# An antibody Fv against a streptococcal AMP-binding protein

The starting design is an antibody Fv that sits across a helix, a loop and a strand of the AMP-binding protein from Streptococcus dysgalactiae. Structures and outcomes here all come from computation rather than measurement.

Target, possibly one domain of the protein: MAIDVTSLYNRRRDNRWDRVSVGDFLERVTYSYPNKEAIVAYEGAYAYQDFARLTYQEAENAANQFANSLLATGLERGDRVLLYCDNSSEAMIAKLGIAKAGLVVVPVNTMVALDVTAHIIELTEPKFVLADAEHVSTISGLLNEKGIEINVVIPLVEKFQMIVKILRLF

Starting design: VH: EVQLVQSGAEVKKPGESLKISCRGSGYTFTSFPIGWVRQMPGKGLEWMGIIIPSKGETRYSPSFQGQVTISADKSINTAYLQWSSLKASDTAMYYCARTQLGYVIAGNLEEYWGQGTLVTVSS VL: DIQMTQSPSSLSASVGDRVTITCRASQSILLGLNWYQQKPGKTPKLLIYAALFLASGVPSRFSGSGSGTDFTLTISSLQPEDFATYYCQQRYRKPRYSFGQGTKVEIK

A model of the two together, with the target as the first chain:
């Protein structure tokens, strides 16, 4: 059964959610300006050509698809997802999708010292890791060294569409 | 190049103690777990347990908990499998392997195995 | 504990045959499954990791499929060097990365 994450964003009608989330903000802006460009990336800041220029509607659709795929894996609200990558269109969509799924993104810049990165991993104990392909070995090595078992390490930038398909297998 | 070199074959009597070794080279020893696998004569593979050398933390399969000791000395890049009192049923081939916790979807997974140590326990 | 059951226990096949070996987990292990090949007197060799992905240096005639509880190793065209015993192993939950009981592939 597919979960539609857009149903999670009616928080304005529920008193326990009296503040605007990033996902709620994106949905509201997309309603008003669906065809306006929201993400424009230069060469090297995207892996797929389709992600070079995204309208608000395209970004909303991609983020919802990513969020639904994450929820289908059995991740629970509040679970942490480590994002170990450089800035890119795919990384922005992943951050939005994680937030829309009610998960907690743990963004770690690849330029951060490895001992700081390892400390963050120990403190947050993420359930998923999304990493640029060139950094998968580094982050996997840190997880193994610290004895942290994470069932999935996925190359984000190189294989975004394959990631969505793989997540649906769960 | 990554290598795991195990200690030589052993012939023992029931009740004797034994410690076999697995020396890693060609990589940073503390960066990867070492697993131990038993194969009794004519039988399949059995996972015994795993050690995380950086922490000295060992995790045993239930059927091997309390039956063997897995340890490591990171100063000499060596993992150990140890019995305090051998039984005839401990006769088997024992492999060490440099491996990963869990599984990884992306990248090339490389797993390296030692050549095996044959342990024969007979009166 | 997660139990891994392989089928068949043994099979006979000729060079060039398509061979299929299955592995069933007692509960979902998502994609946490490895396949190994072991020839007599030799150490095991990793063939497939994460159910789907070919390990480095493994010929493309080997492939893996499945997720959850039902997994398949396929050899598209059996070669003389492929006569061996094949094992699946779950990698979903430590420390009990249990193996299946093995499938022996023999010359017909």

Numbering runs sequentially along the heavy chain (HC), the light chain (LC) and the target, not by an antibody scheme. Residues without HC or LC belong to the target.

The HC covers the helix end, hydrogen bonding to the backbone from Asn144 to Gly147, and its CDR-H3 reaches along to Asn151 and Ile154. The LC holds Glu149 in the intervening loop and rests hydrophobic side chains on Ile166 and Phe170.

## Around the helix end and the Glu149 loop

The first design has arginine in place of LC Lys94, and predicted affinity is essentially unchanged. Arginine reproduces the salt bridge, packing and backbone hydrogen bond to Glu149, so either cation seems to serve. The lysine stays.

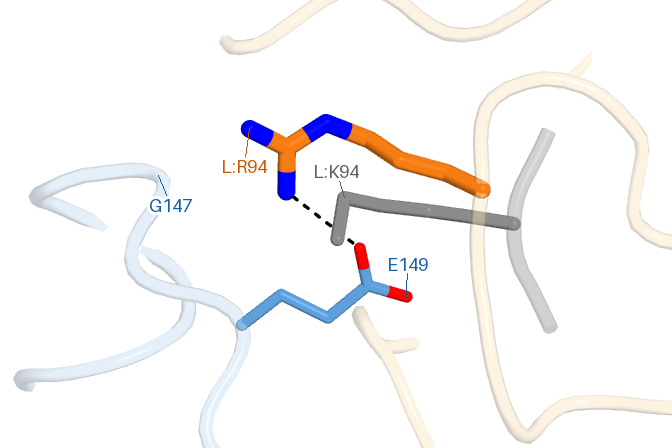
Arginine in place of LC Lys94 near Gly147 and Glu149, with the old side chain gray, the new one orange and target residues blue. Each close-up shows one of several predicted models, with close polar atoms joined by dashes; the discussion ignores those that don't recur across predictions.

With asparagine in place of HC Pro33 and arginine in place of HC Leu101, predicted affinity falls sharply. The proline lay against Asn144, while the leucine hydrogen bonded to it through its backbone and covered Gly147 and Glu149. The model cannot place this design reliably, so there are no new contacts to read. Neither edit is kept.

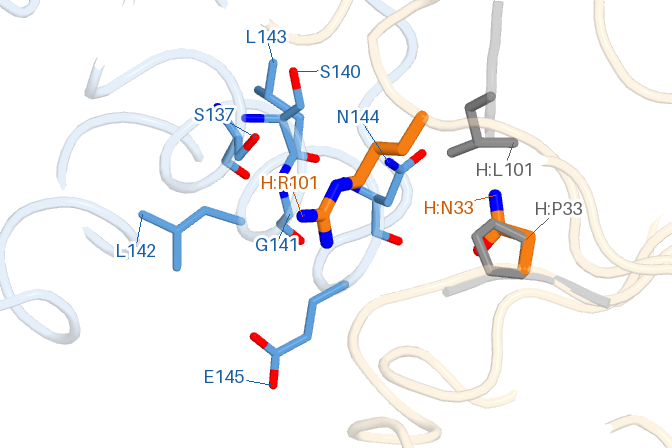
Asparagine in place of HC Pro33 and arginine in place of HC Leu101, laid onto the earlier pose beside the target's Ser137 and Ser140 to Glu145.

Lysine in place of LC Tyr92 leaves the design about as likely to bind, by the model. The tyrosine only grazes Glu149 and Asn151, and the lysine only Glu149, so little seems at stake in this pose. The starting design remains the best so far.

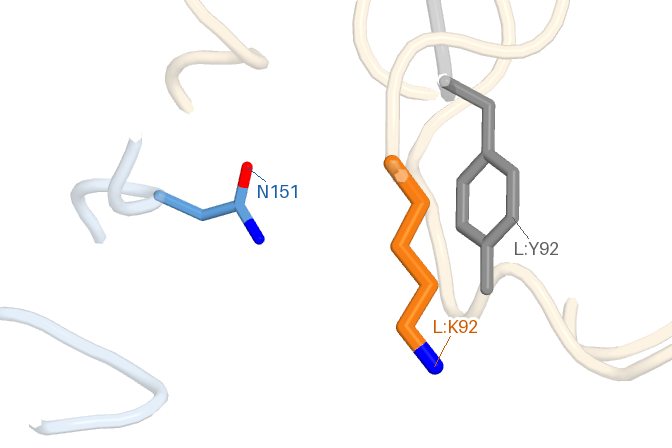
Lysine in place of LC Tyr92, shown with Asn151.

A design with arginine in place of HC Ile52 and histidine in place of HC Tyr103 underperforms badly in silico. The old side chains rested on Gly147 and Asn151, respectively, and no dependable pose emerges without them. Arginine may fit poorly against the exposed backbone of a glycine, but the two edits cannot be separated, and both are dropped.

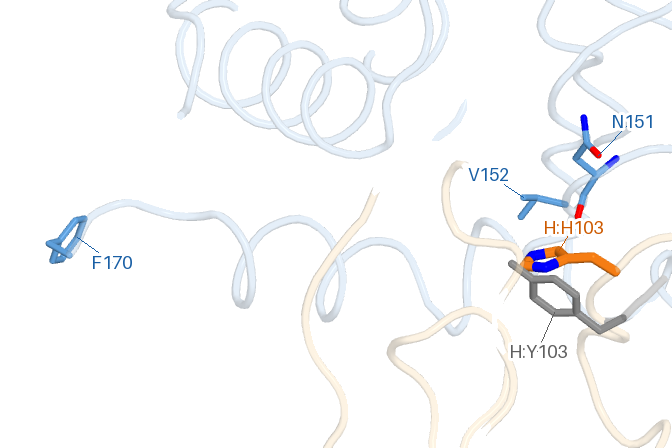
Histidine in place of HC Tyr103, shown with Asn151, Val152 and Phe170.

Next come serine in place of LC Gly32 and alanine in place of LC Pro95, and predicted affinity rises. Neither old residue had a steady contact. The serine now hydrogen bonds to Asn151, the alanine backbone bonds to Glu149, and HC Val104 settles against Val136. Serine supplies a hydroxyl, and replacing proline frees a backbone NH, so either could be responsible. Both are carried forward.

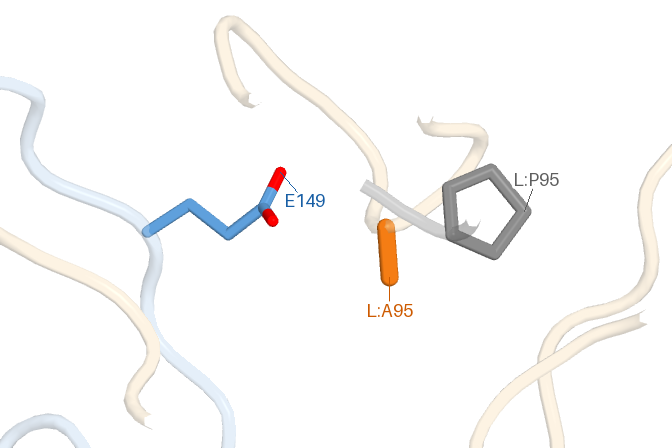
Alanine in place of LC Pro95, shown with Glu149.

## CDR-H3 and its flanking loops

Isoleucine in place of HC Thr99 outperforms the best design so far in silico. The threonine had no consistent contact and the isoleucine merely brushes Asn144, although HC Phe32 now leans on that residue. The contacts explain little; perhaps the more hydrophobic side chain steadies the base of CDR-H3. This edit is kept too.

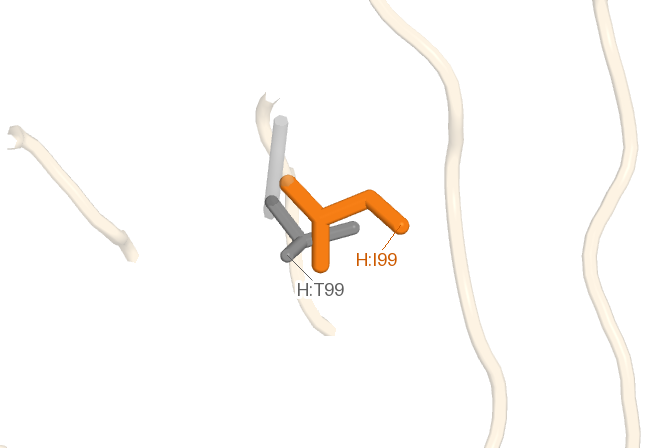
Isoleucine in place of HC Thr99, with no target residue close enough to draw.

Tryptophan in place of HC Tyr103, together with asparagine in place of LC Leu30, makes the design less likely to bind, by the model. In the best design so far, the tyrosine's backbone pairs with that of Asn151 and Val153, and the leucine nestles among Gly74, Leu75, Lys127, Phe128 and Asn151. With the edits, the pose shifts. The tryptophan holds Asn151 but pairs with Val152, and the asparagine only skims Arg168 to Phe170. HC Ile105 finds new contacts, while HC Arg59 loses its salt bridge to Glu149. Either the bulkier ring or the lost hydrophobic anchor could be the cause, and both edits are discarded.

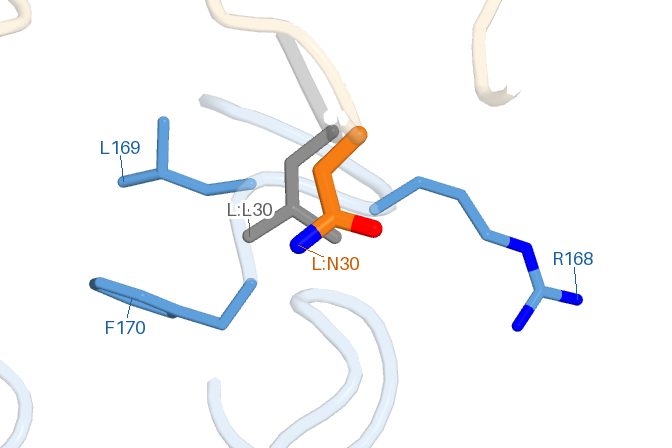
Asparagine in place of LC Leu30 near Arg168, Leu169 and Phe170, with the old binder laid onto the new pose.

On its own, asparagine in place of HC Pro33 hardly moves predicted affinity. Packing on Asn144 gives way to a hydrogen bond with its backbone, while HC Phe32 leaves Asn144 and LC Arg93 loses its bond to Pro126. The proline stays. This tolerance points to arginine at HC 101 as the trouble in the earlier pair, though the background has since changed.

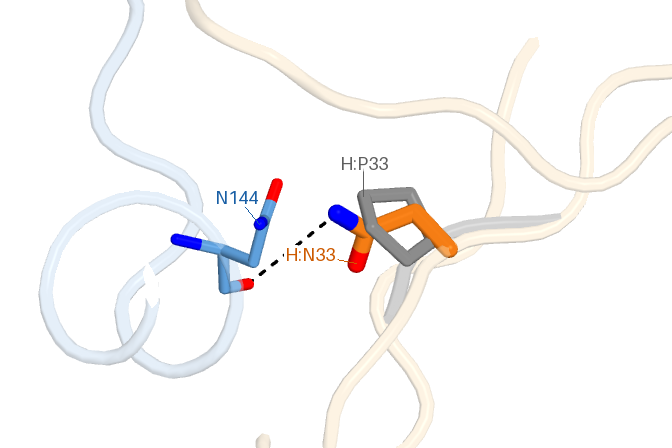
Asparagine in place of HC Pro33, shown with Asn144.

## CDR-L3 beside Lys127

Predicted affinity falls with arginine in place of LC Tyr92. The tyrosine by now lies against Asn151, whereas the arginine brings positive charge near Lys127, as does the neighboring LC Arg93. LC contacts with Ala72, Thr73 and Leu75 disappear, despite some added packing elsewhere. Lysine was tolerated here when the tyrosine was hardly engaged, so the cost probably reflects lost packing and repulsion in this particular pose. The tyrosine is retained.

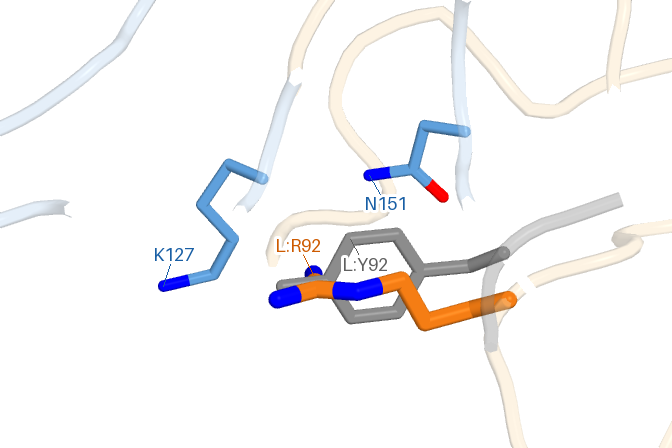
Arginine in place of LC Tyr92, shown with Lys127 and Asn151.

Leucine in place of LC Arg93 performs about the same in silico as the best design so far. The arginine lay on Glu125 and bonded to the backbone there and at Pro126, while the leucine just reaches Glu149. Those bonds appear dispensable, but removing them gains nothing, and the arginine stays.

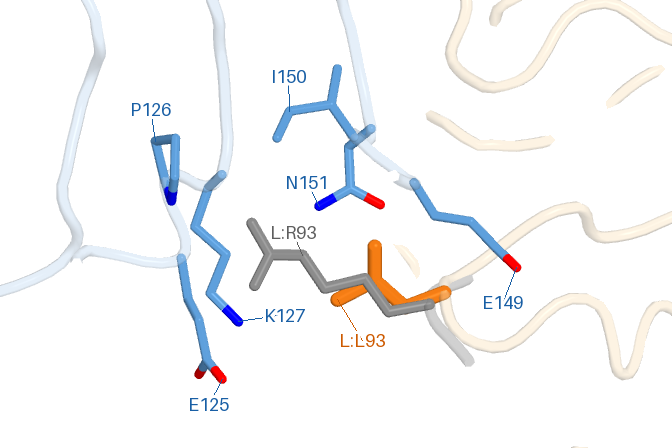
Leucine in place of LC Arg93, shown with Glu125 to Lys127 and Glu149 to Asn151.

## The HC along the helix and strand

With arginine in place of HC Gly102, the design underperforms in silico. The glycine made a main-chain hydrogen bond with Ile150. The arginine instead bonds to Ser140 and wedges against Leu143, Ile150 and Val153, as HC Phe32 and HC Pro33 come off Asn144. A side chain here may prop the HC away from its seat, so the edit is dropped.

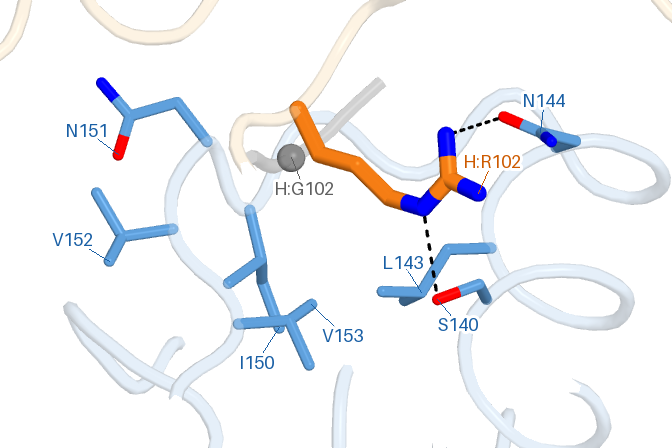
Arginine in place of HC Gly102, shown with Ser140, Leu143, Asn144 and Ile150 to Val153.

Methionine in place of HC Tyr103 makes binding more likely, by the model. The backbone pairing with Asn151 and Val153 survives, and the side chain adds packing on Val152. HC Ser31, HC Ser54 and HC Gln100 engage Asn144, Glu145 and Ser140, respectively, while HC Phe32, HC Leu101 and HC Val104 give up some packing. A flexible hydrophobic chain plausibly fits this strand better than a ring, consistent with the histidine and tryptophan designs, though each had a second edit. The methionine is carried forward.

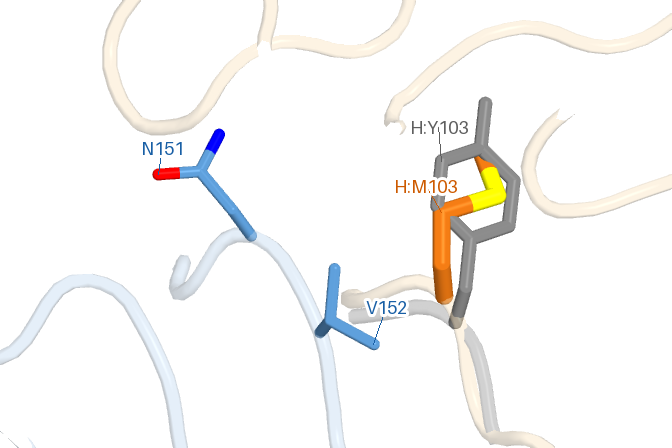
Methionine in place of HC Tyr103, shown with Asn151 and Val152.

When alanine goes in place of HC Gly102, predicted affinity falls. The glycine now lightly touches Ile150 and Asn151, whereas the added methyl presses on Leu143. The helix contacts that arrived with the methionine vanish, although packing appears elsewhere. Since small and large side chains both cost something, the loop probably needs glycine's compactness or backbone freedom, and the glycine stays.

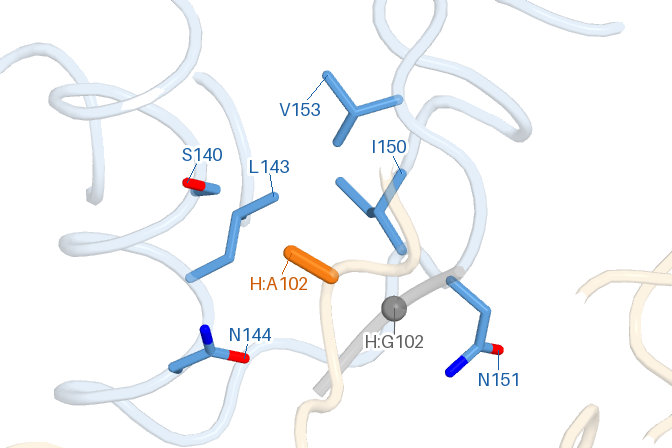
Alanine in place of HC Gly102, shown with Ser140, Leu143, Asn144, Ile150, Asn151 and Val153.

Glycine in place of HC Ser31 makes no real difference in silico. The hydrogen bond to Asn144 comes from the backbone, which glycine supplies equally well. The edit is not kept.

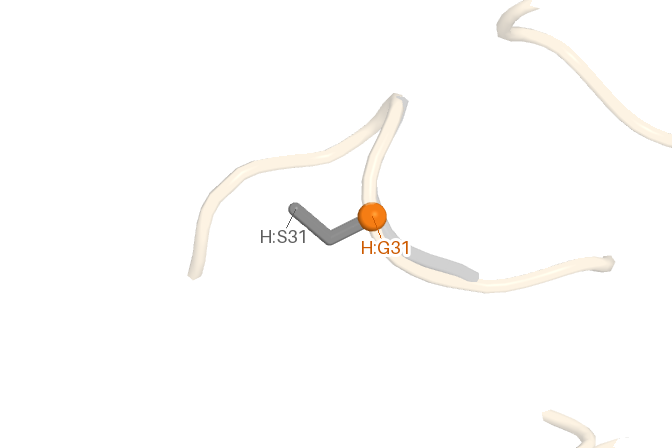
Glycine in place of HC Ser31, with no target residue close enough to draw.

## The interface as a whole

The best design overall carries LC Ser32, LC Ala95, HC Ile99 and HC Met103. It is far more likely to bind than the start, by the model, and its interface is confidently predicted.

Its sequence: VH: EVQLVQSGAEVKKPGESLKISCRGSGYTFTSFPIGWVRQMPGKGLEWMGIIIPSKGETRYSPSFQGQVTISADKSINTAYLQWSSLKASDTAMYYCARIQLGMVIAGNLEEYWGQGTLVTVSS VL: DIQMTQSPSSLSASVGDRVTITCRASQSILLSLNWYQQKPGKTPKLLIYAALFLASGVPSRFSGSGSGTDFTLTISSLQPEDFATYYCQQRYRKARYSFGQGTKVEIK

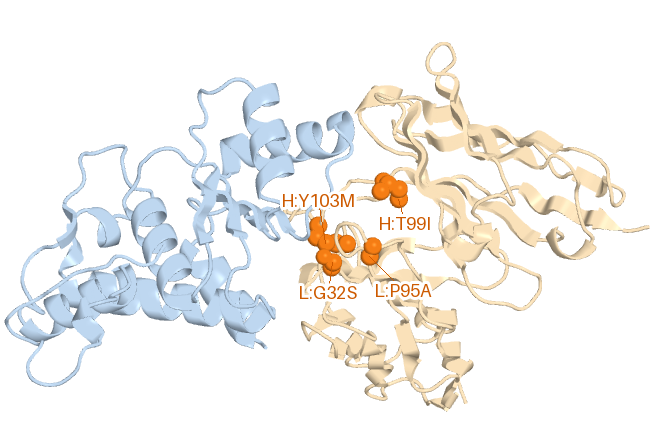
The final complex, with the target pale blue, the binder pale orange and side chains that differ from the start as orange spheres.

The predictions favor a binder that lays CDR-H3 along Asn151 to Val153, backbone to backbone, with glycine at HC 102, flexible methionine at HC 103 and hydrophobic HC Val104 and HC Ile105. They favor isoleucine over threonine at HC 99. The helix end takes hydrogen bonds from HC Ser54, HC Lys55, HC Arg59 and HC Gln100, with HC Ile52 and HC Leu101 covering Gly147.

The favored LC keeps Leu30 against the target's Leu75 and Phe128, and Tyr92 on Asn151. It includes LC Ser32 and LC Ala95, tested only as a pair. Acidic Glu125 and Glu149 are met by cations, although LC Arg93 is replaceable, as are HC Ser31 and HC Pro33.

The model argues against adding a side chain at HC 102 or arginine at LC 92. Less certainly, because these edits came in pairs, it disfavors arginine at HC 52 or HC 101, histidine or tryptophan at HC 103, and asparagine at LC 30.